User: What surface does this minibinder cover on its target, the protein GrpE?

Target sequence: MLKKQKISKDLSIDQLKEQLARSRADYQNLEKRIDQQRQLFITLATSTIISKMIEILDDLYLTQSHLKDQGLEIAINKFIAVLKAEGLEEIPADSQEFDPNLMECLEVQKGNQNQVLEVKKKGYKLNGQVIRPAQVVVGKQSN

Starting binder: MSPAETLIKLIKKLIKAFKKGSRDQIEKTVKAAIPILKKLAKQVKDEIDSDDDDSGSLKSILDIIEALIKLLESVLKILSN

Predicted complex (target, then binder):
């Protein structure tokens, strides 16, 4: 009787220790999952922010083409440098052969076959992925 | 509510102002945006100080916000001439 009760008490304590260890492990796994989801969300938000910044850059380049202010030019270049440090790259399109993986053809005009004649809107990659294709005018030779 | 969501909303307002706004509307939008961005930078900096494990990603957001502030301050100076 006393020996059975002591063994039963010890088994109950061992069951509680095992439940506590399992609960701690489950809590740690949940924290890791939450951290992974948070990191993914921050990455997507950063990419979205950079994509919107490119739209601001288009309008500022247009404004600078009219104002030709040296202070604004320096500020734009510093801003671009920060975006480049985050993995932004401009897609080279001027005088390049049209590449549908990197570029979107807006118009076809008379000119050298399949050559980019004009860049209407700059294209960009972020960390190697195209986030906006260059928007271009492509040449087509007449008969 | 989150710093990223607030930043995205503010950027959308700036884009609208630059695309379609008059000089006066751009100036008003930029003037209003600068203090909001400065508050956001402080919030992100405070989070970096309290959470070492995520400091790399939050630092990237902070650098972008600070660069945007400097850019908008330059725009405002030009519009005030």
């Amino acid at each position: 009787m006393l020996k059975k009760q002591k063994i039963s008490k010890d088994l109950s304590i061992d069951q509680l220790k095992e439940q506590l260890a399992r609960s701690r492990a489950d809590y740690q796994n949940l924290e890791k999952r939450i951290d992974q989801q948070r990191q993914l969300f921050i990455t997507l938000a950063t990419s979205t922010i950079i994509s919107k910044m490119i739209e601001i850059l288009d309008d500022l380049y247009l404004t600078q083409s009219h104002l030709k202010d040296q202070g604004l030019e320096i500020a734009i270049n510093k801003f671009i440098a920060v975006l480049k440090a985050e993995g932004l790259e401009e897609i080279p399109a001027d005088s390049q052969e049209f590449d549908p993986n990197l570029m979107e053809c807006l118009e076809v005009q008379k000119g050298n076959q399949n050559q980019v004649l004009e860049v209407k809107k700059k294209g960009y990659k972020l960390n190697g992925q195209v986030i906006r294709p260059a928007q271009v005018v492509v040449g087509k030779q007449s008969n | 509510m989150s710093p990223a969501e607030t930043l995205i909303k503010l950027i959308k307002k700036l884009i609208k102002a630059f695309k379609k706004g008059s000089r006066d509307q751009i100036e008003k939008t930029v003037k209003a945006a600068i203090p909001i961005l400065k508050k956001l930078a402080k919030q992100v900096k405070d989070e970096i100080d309290s959470d070492d494990d995520d400091s790399g990603s939050l630092k990237s957001i902070l650098d972008i916000i600070e660069a945007l502030i400097k850019l908008l301050e330059s725009v405002l100076k030009i519009l005030s001439n």

Model: It covers a helical, largely hydrophobic face running from GrpE's Arg38 to Glu86, using its first and third helices and a loop. The structures and effects are all computed rather than measured, and come from comparing predicted interfaces. Each step tests binder mutations against the baseline, the best design so far.

User: Would L7V with L71Q make a stronger or weaker binder?

Model: Weaker, by prediction, with no reliable placement on the target. In the baseline, binder Leu7 touches GrpE's Ile49, while Leu71 sits among GrpE's Leu60, Ala75, Ile76 and Phe79. A polar amide probably suits that greasy pocket poorly, though the shorter valine may share the blame.

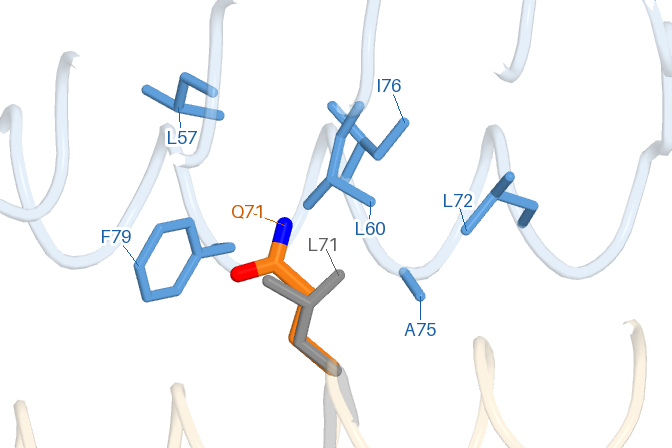
L71Q overlaid on the earlier pose near target Leu60, Ile76 and Phe79, with the old side chain gray, the new orange and target residues blue. These views use one predicted model apiece and draw its polar contacts as dashes; a bond that most other predictions lack is treated as absent in the text.

User: How would binding shift with K12D and V75L?

Model: It would probably strengthen, and both enter the baseline. On helix 1, binder Lys12 only grazes GrpE's Lys52, whereas aspartate forms a salt bridge with it. On helix 3, position 75 still just brushes GrpE's Leu60 and Leu72. Pairing opposite charges is a plausible cause, but neither mutation is tested alone.

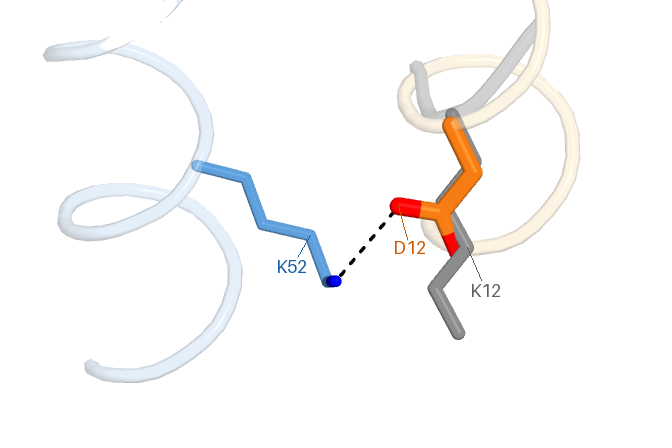
K12D beside target Lys52.

User: Is binding impaired by L71R?

Model: Yes, severely, in the prediction, which finds no dependable pose. Arginine would bring a charge into the nonpolar GrpE pocket that binder Leu71 fills, a likely reason for the loss.

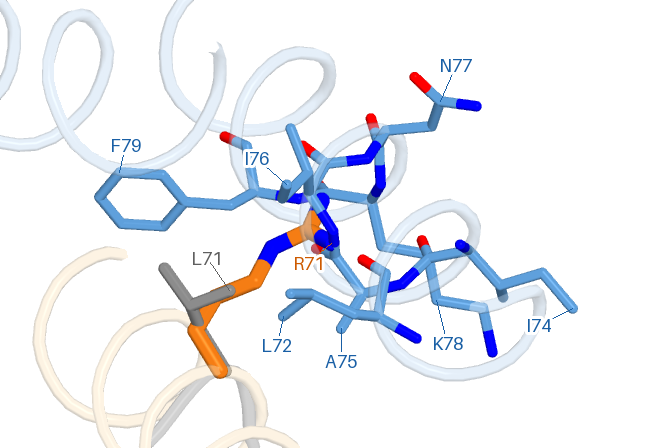
L71R overlaid on the earlier pose, near target Ala75, Ile76 and Phe79.

User: Do S60H and I64F give a stronger or weaker binder?

Model: A much weaker one is predicted, and its placement is uncertain. On helix 3, binder Ser60 hydrogen-bonds to GrpE's Glu86, and Ile64 lies against GrpE's Ile50 and Glu86. Two rings may crowd this spot, though either could be responsible.

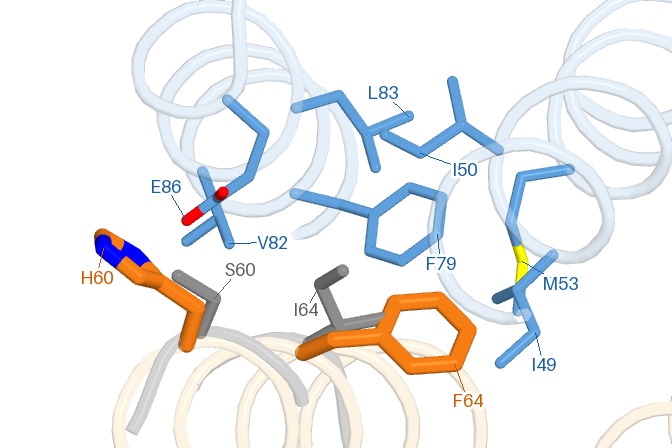
I64F and S60H overlaid on the earlier pose, near target Ile50, Met53 and Glu86.

User: What happens to binding with A4Y and I64L?

Model: It is expected to strengthen, so both are kept. Binder Ala4 hardly reaches GrpE's Ala45, but tyrosine rests against it and Phe41. Binder Leu64 retains GrpE's Ile50 and Glu86 and adds Met53. Either or both may help by covering more nonpolar surface.

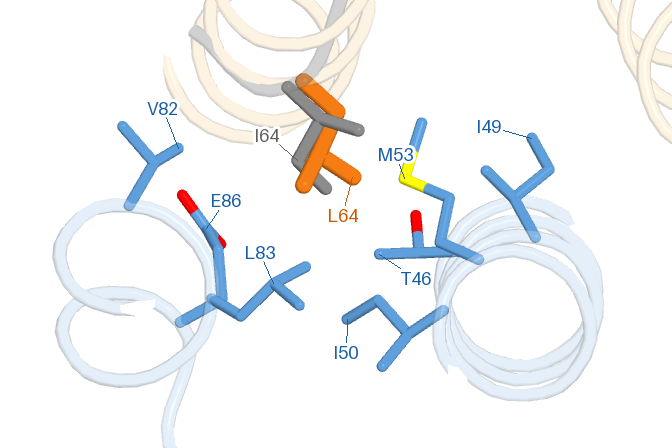
I64L among target Ile50, Met53 and Glu86.

User: Does K16D impair binding?

Model: Not at all; predicted binding improves, and Asp16 joins the baseline. Neither side chain at this helix 1 position makes a lasting contact with GrpE, so the contacts do not explain the gain.

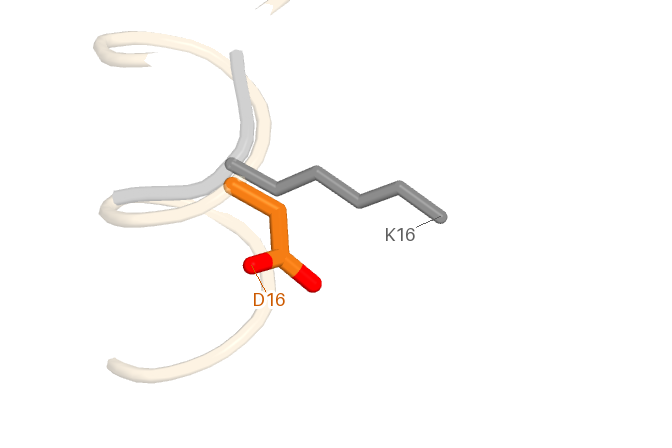
K16D, with no target residue close enough to draw.

User: Stronger or weaker with S74R?

Model: Weaker, as modelled. Binder Ser74, on helix 3, skims GrpE's Ala75. Arginine meets the target's Gly71, Leu72 and Ala75 and forms a salt bridge with Asp69. The loss is unexplained, but it shows that extra contacts need not improve a design.

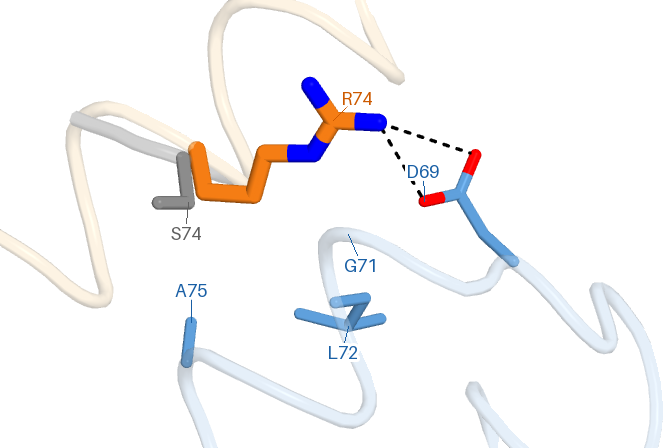
S74R near target Asp69, Gly71, Leu72 and Ala75.

User: How would I11L with I78A shift binding?

Model: It would probably strengthen, and both carry forward. Binder Leu11 keeps isoleucine's contacts with GrpE's Lys52 and Met53 and adds Ile49. Binder Ala78, though smaller, still touches GrpE's Asp69 and Leu72, while Tyr4 now reaches the target's Ile42 and Ile49. Helix 1 may sit more snugly, but the credit cannot be divided.

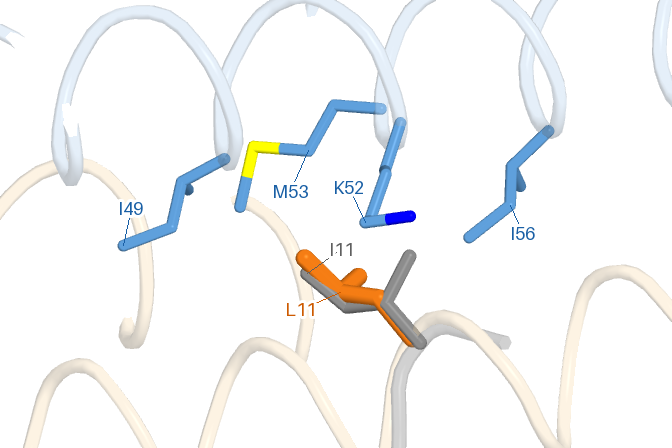
I11L among target Ile49, Lys52, Met53 and Ile56.

User: Is binding impaired by I8Y?

Model: No, predicted binding is preserved, and the baseline stays. Tyrosine keeps binder Ile8's contacts with GrpE's Thr48, Ile49 and Lys52 and adds Ala45. Neighboring binder Tyr4 loses the target's Ile42 and Ile49, so gains and losses may cancel.

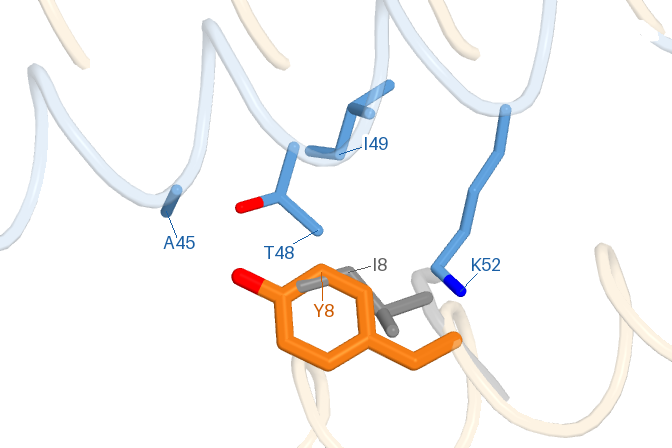
I8Y beside target Ala45, Thr48, Ile49 and Lys52.

User: Would F18P make it stronger or weaker?

Model: Neither; the prediction is comparable, so Phe18 remains. That binder ring lies across GrpE's Ile56, Asp59 and Leu60, while proline touches only Asp59. The ring seems dispensable, although proline generally strains a helix.

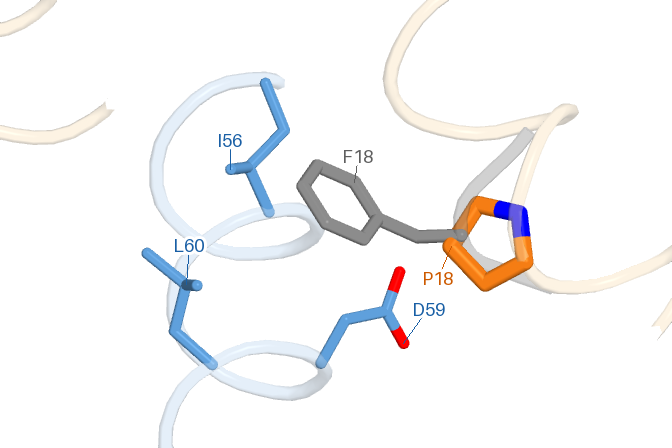
F18P near target Ile56, Asp59 and Leu60.

User: How does binding respond to D54Q and L68V?

Model: It would probably not shift, and neither is adopted. Glutamine gives up the salt bridge between the binder's loop residue Asp54 and GrpE's Arg38. Binder Val68 touches GrpE's Met53 and Phe79, as leucine does. The bridge apparently matters little.

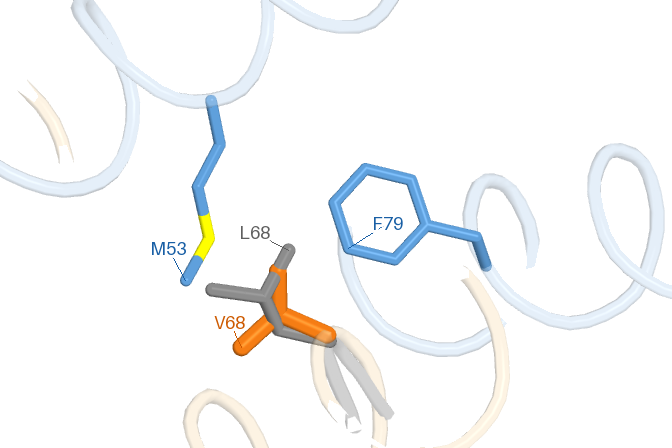
L68V against target Met53 and Phe79.

User: Do L11F and L71I impair binding?

Model: No, it holds in the prediction, leaving the baseline unchanged. Binder Phe11 keeps leucine's partners and adds GrpE's Ile56, and binder Ile71 fills the same pocket as Leu71. Both remain hydrophobic, which probably explains the tolerance.

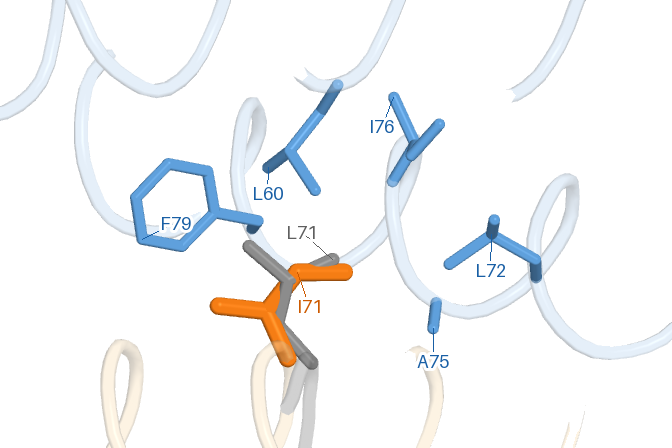
L71I among target Leu60, Ala75, Ile76 and Phe79.

User: Stronger or weaker after D12E and D63I?

Model: Neither, by prediction, so both are left out. Binder Glu12 preserves the salt bridge to GrpE's Lys52. Isoleucine removes binder Asp63's negative charge from beside GrpE's Glu86 but scarcely touches the target, suggesting that this repulsion costs little.

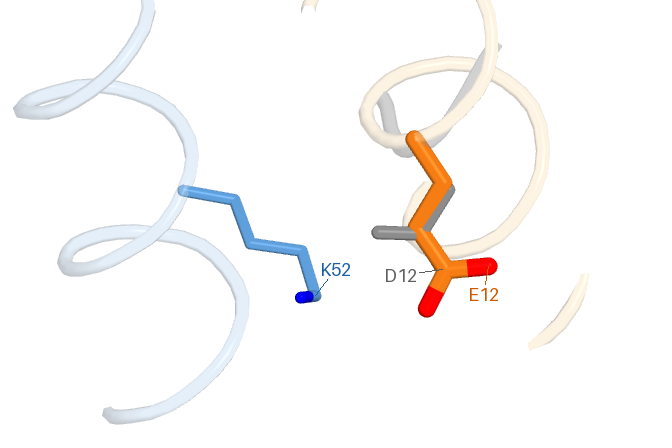
D12E beside target Lys52.

User: How would L75K shift binding?

Model: It would likely weaken sharply. Binder Leu75 now rests against GrpE's Leu60 and Leu72. With lysine, the binder adopts a different pose, in which that side chain pairs with GrpE's Glu86. The original hydrophobic patch presumably accepts a charge poorly.

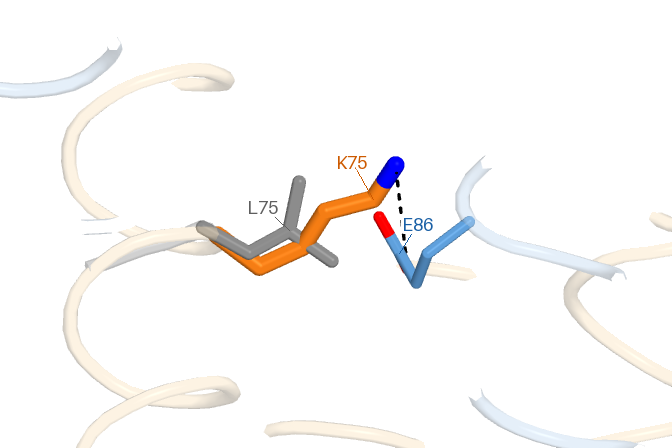
L75K near target Glu86, with the old binder overlaid on the new pose.

User: Is binding impaired by Y4W with F18S?

Model: No, it is expected to be preserved, and the baseline stands. Binder Trp4 keeps tyrosine's contacts, adds GrpE's Phe41 and hydrogen-bonds to its Thr46. Binder Ser18 loses GrpE's Ile56 and Leu60 but hydrogen-bonds to Asp59. The two could offset each other, though proline also suggests position 18 is permissive.

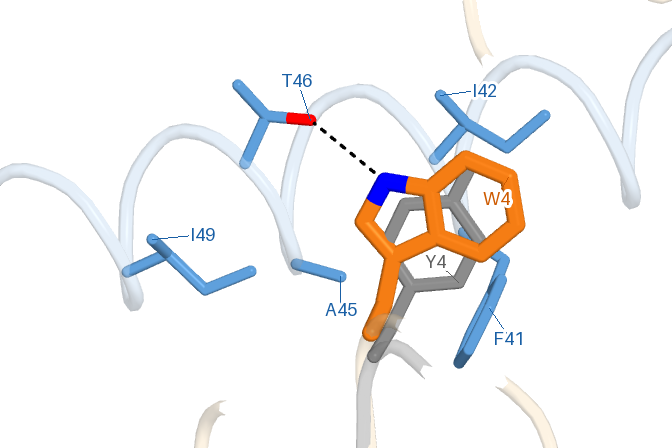
Y4W near target Phe41, Ile42, Ala45, Thr46 and Ile49.

User: Does A67I give a stronger or weaker binder?

Model: Neither, as computed, so alanine stays. Binder Ala67, on helix 3, already touches GrpE's Phe79 and Val82. Isoleucine adds the target's Lys78, so there seems to be room for bulk but no reward.

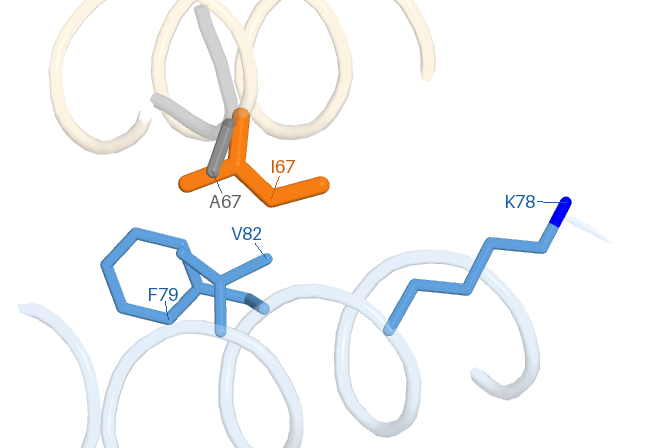
A67I beside target Lys78, Phe79 and Val82.

User: What does L11Y do to binding?

Model: It would likely weaken it greatly. Tyrosine still meets GrpE's Ile49, Lys52 and Met53, but binder Ile8, Leu14 and Leu68 lose their contacts with GrpE's Ile49, Ile56 and Met53, respectively. Since phenylalanine is tolerated here alongside L71I, the buried hydroxyl is a likelier problem than the ring.

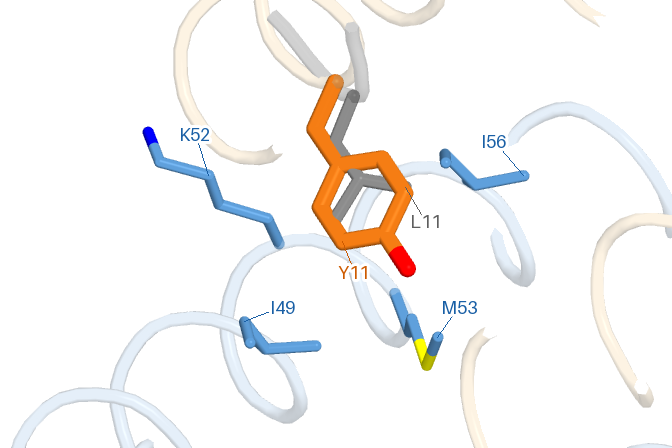
L11Y among target Ile49, Lys52, Met53 and Ile56.

User: Do S57E and L71H impair binding?

Model: Yes, heavily, in the prediction, with no trustworthy pose. Binder Ser57, on helix 3, only brushes GrpE's Ile42, whereas Leu71 occupies the hydrophobic pocket. A polar histidine there fits the pattern of glutamine and arginine, although the glutamate may contribute.

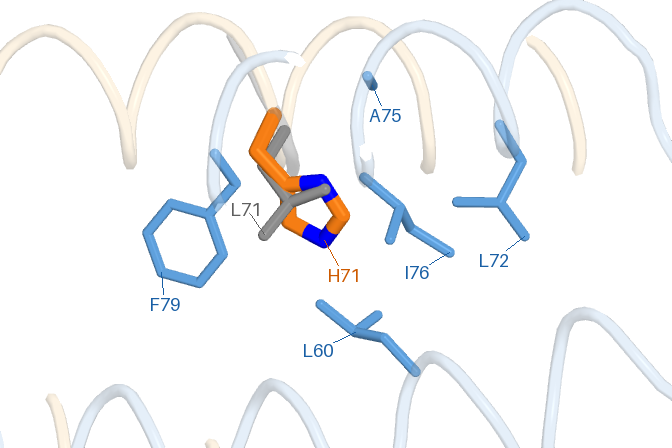
L71H overlaid on the earlier pose, near target Leu60, Ile76 and Phe79.

User: Stronger or weaker with D63E and L79M?

Model: Neither; predicted binding is comparable, and neither is kept. Binder Glu63 still puts a negative charge near GrpE's Glu86, and binder Met79, like leucine, just grazes GrpE's Leu67. Little changes chemically.

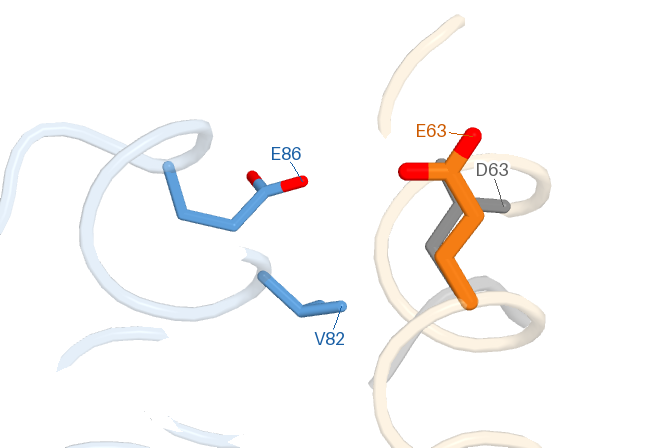
D63E near target Val82 and Glu86.

User: Which design comes out best overall?

Model: The one carrying A4Y, I11L, K12D, K16D, I64L, V75L and I78A. Its predicted binding is far better than the starting design's, and its interface is modelled with confidence.

Final binder: MSPYETLIKLLDKLIDAFKKGSRDQIEKTVKAAIPILKKLAKQVKDEIDSDDDDSGSLKSILDLIEALIKLLESLLKALSN

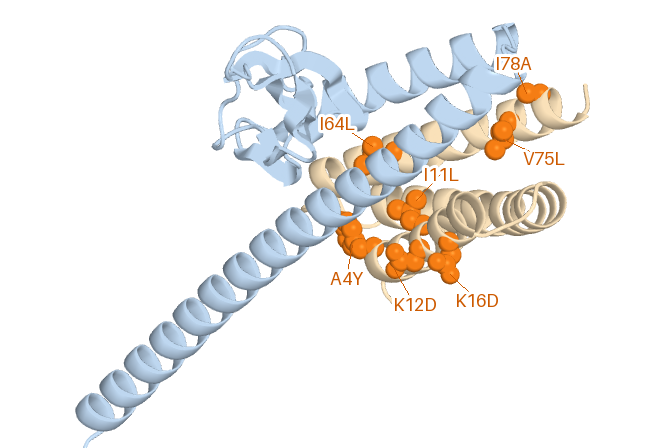
The final complex, with the target pale blue, the binder pale orange and side chains that differ from the start as orange spheres.

User: What does this target want from a binder?

Model: The predictions favor a nonpolar core. On helix 3, that means leucine or isoleucine at binder position 71, facing GrpE's Leu60, Ile76 and Phe79, with aliphatic residues at 64, 68 and 75. On helix 1, they favor a hydrophobic residue such as leucine at 11, against GrpE's Ile49 and Met53, an aromatic at 4, and an acid at 12 to pair with GrpE's Lys52. Aspartate at 16 helps for unclear reasons, and alanine suffices at 78. Binder positions 8, 18, 54, 63 and 67 appear more forgiving.

They disfavor polar or charged side chains at binder position 71, lysine at 75, tyrosine at 11, arginine at 74, and rings at 60 and 64 together. A new salt bridge appears unable to make up for disturbing the hydrophobic core.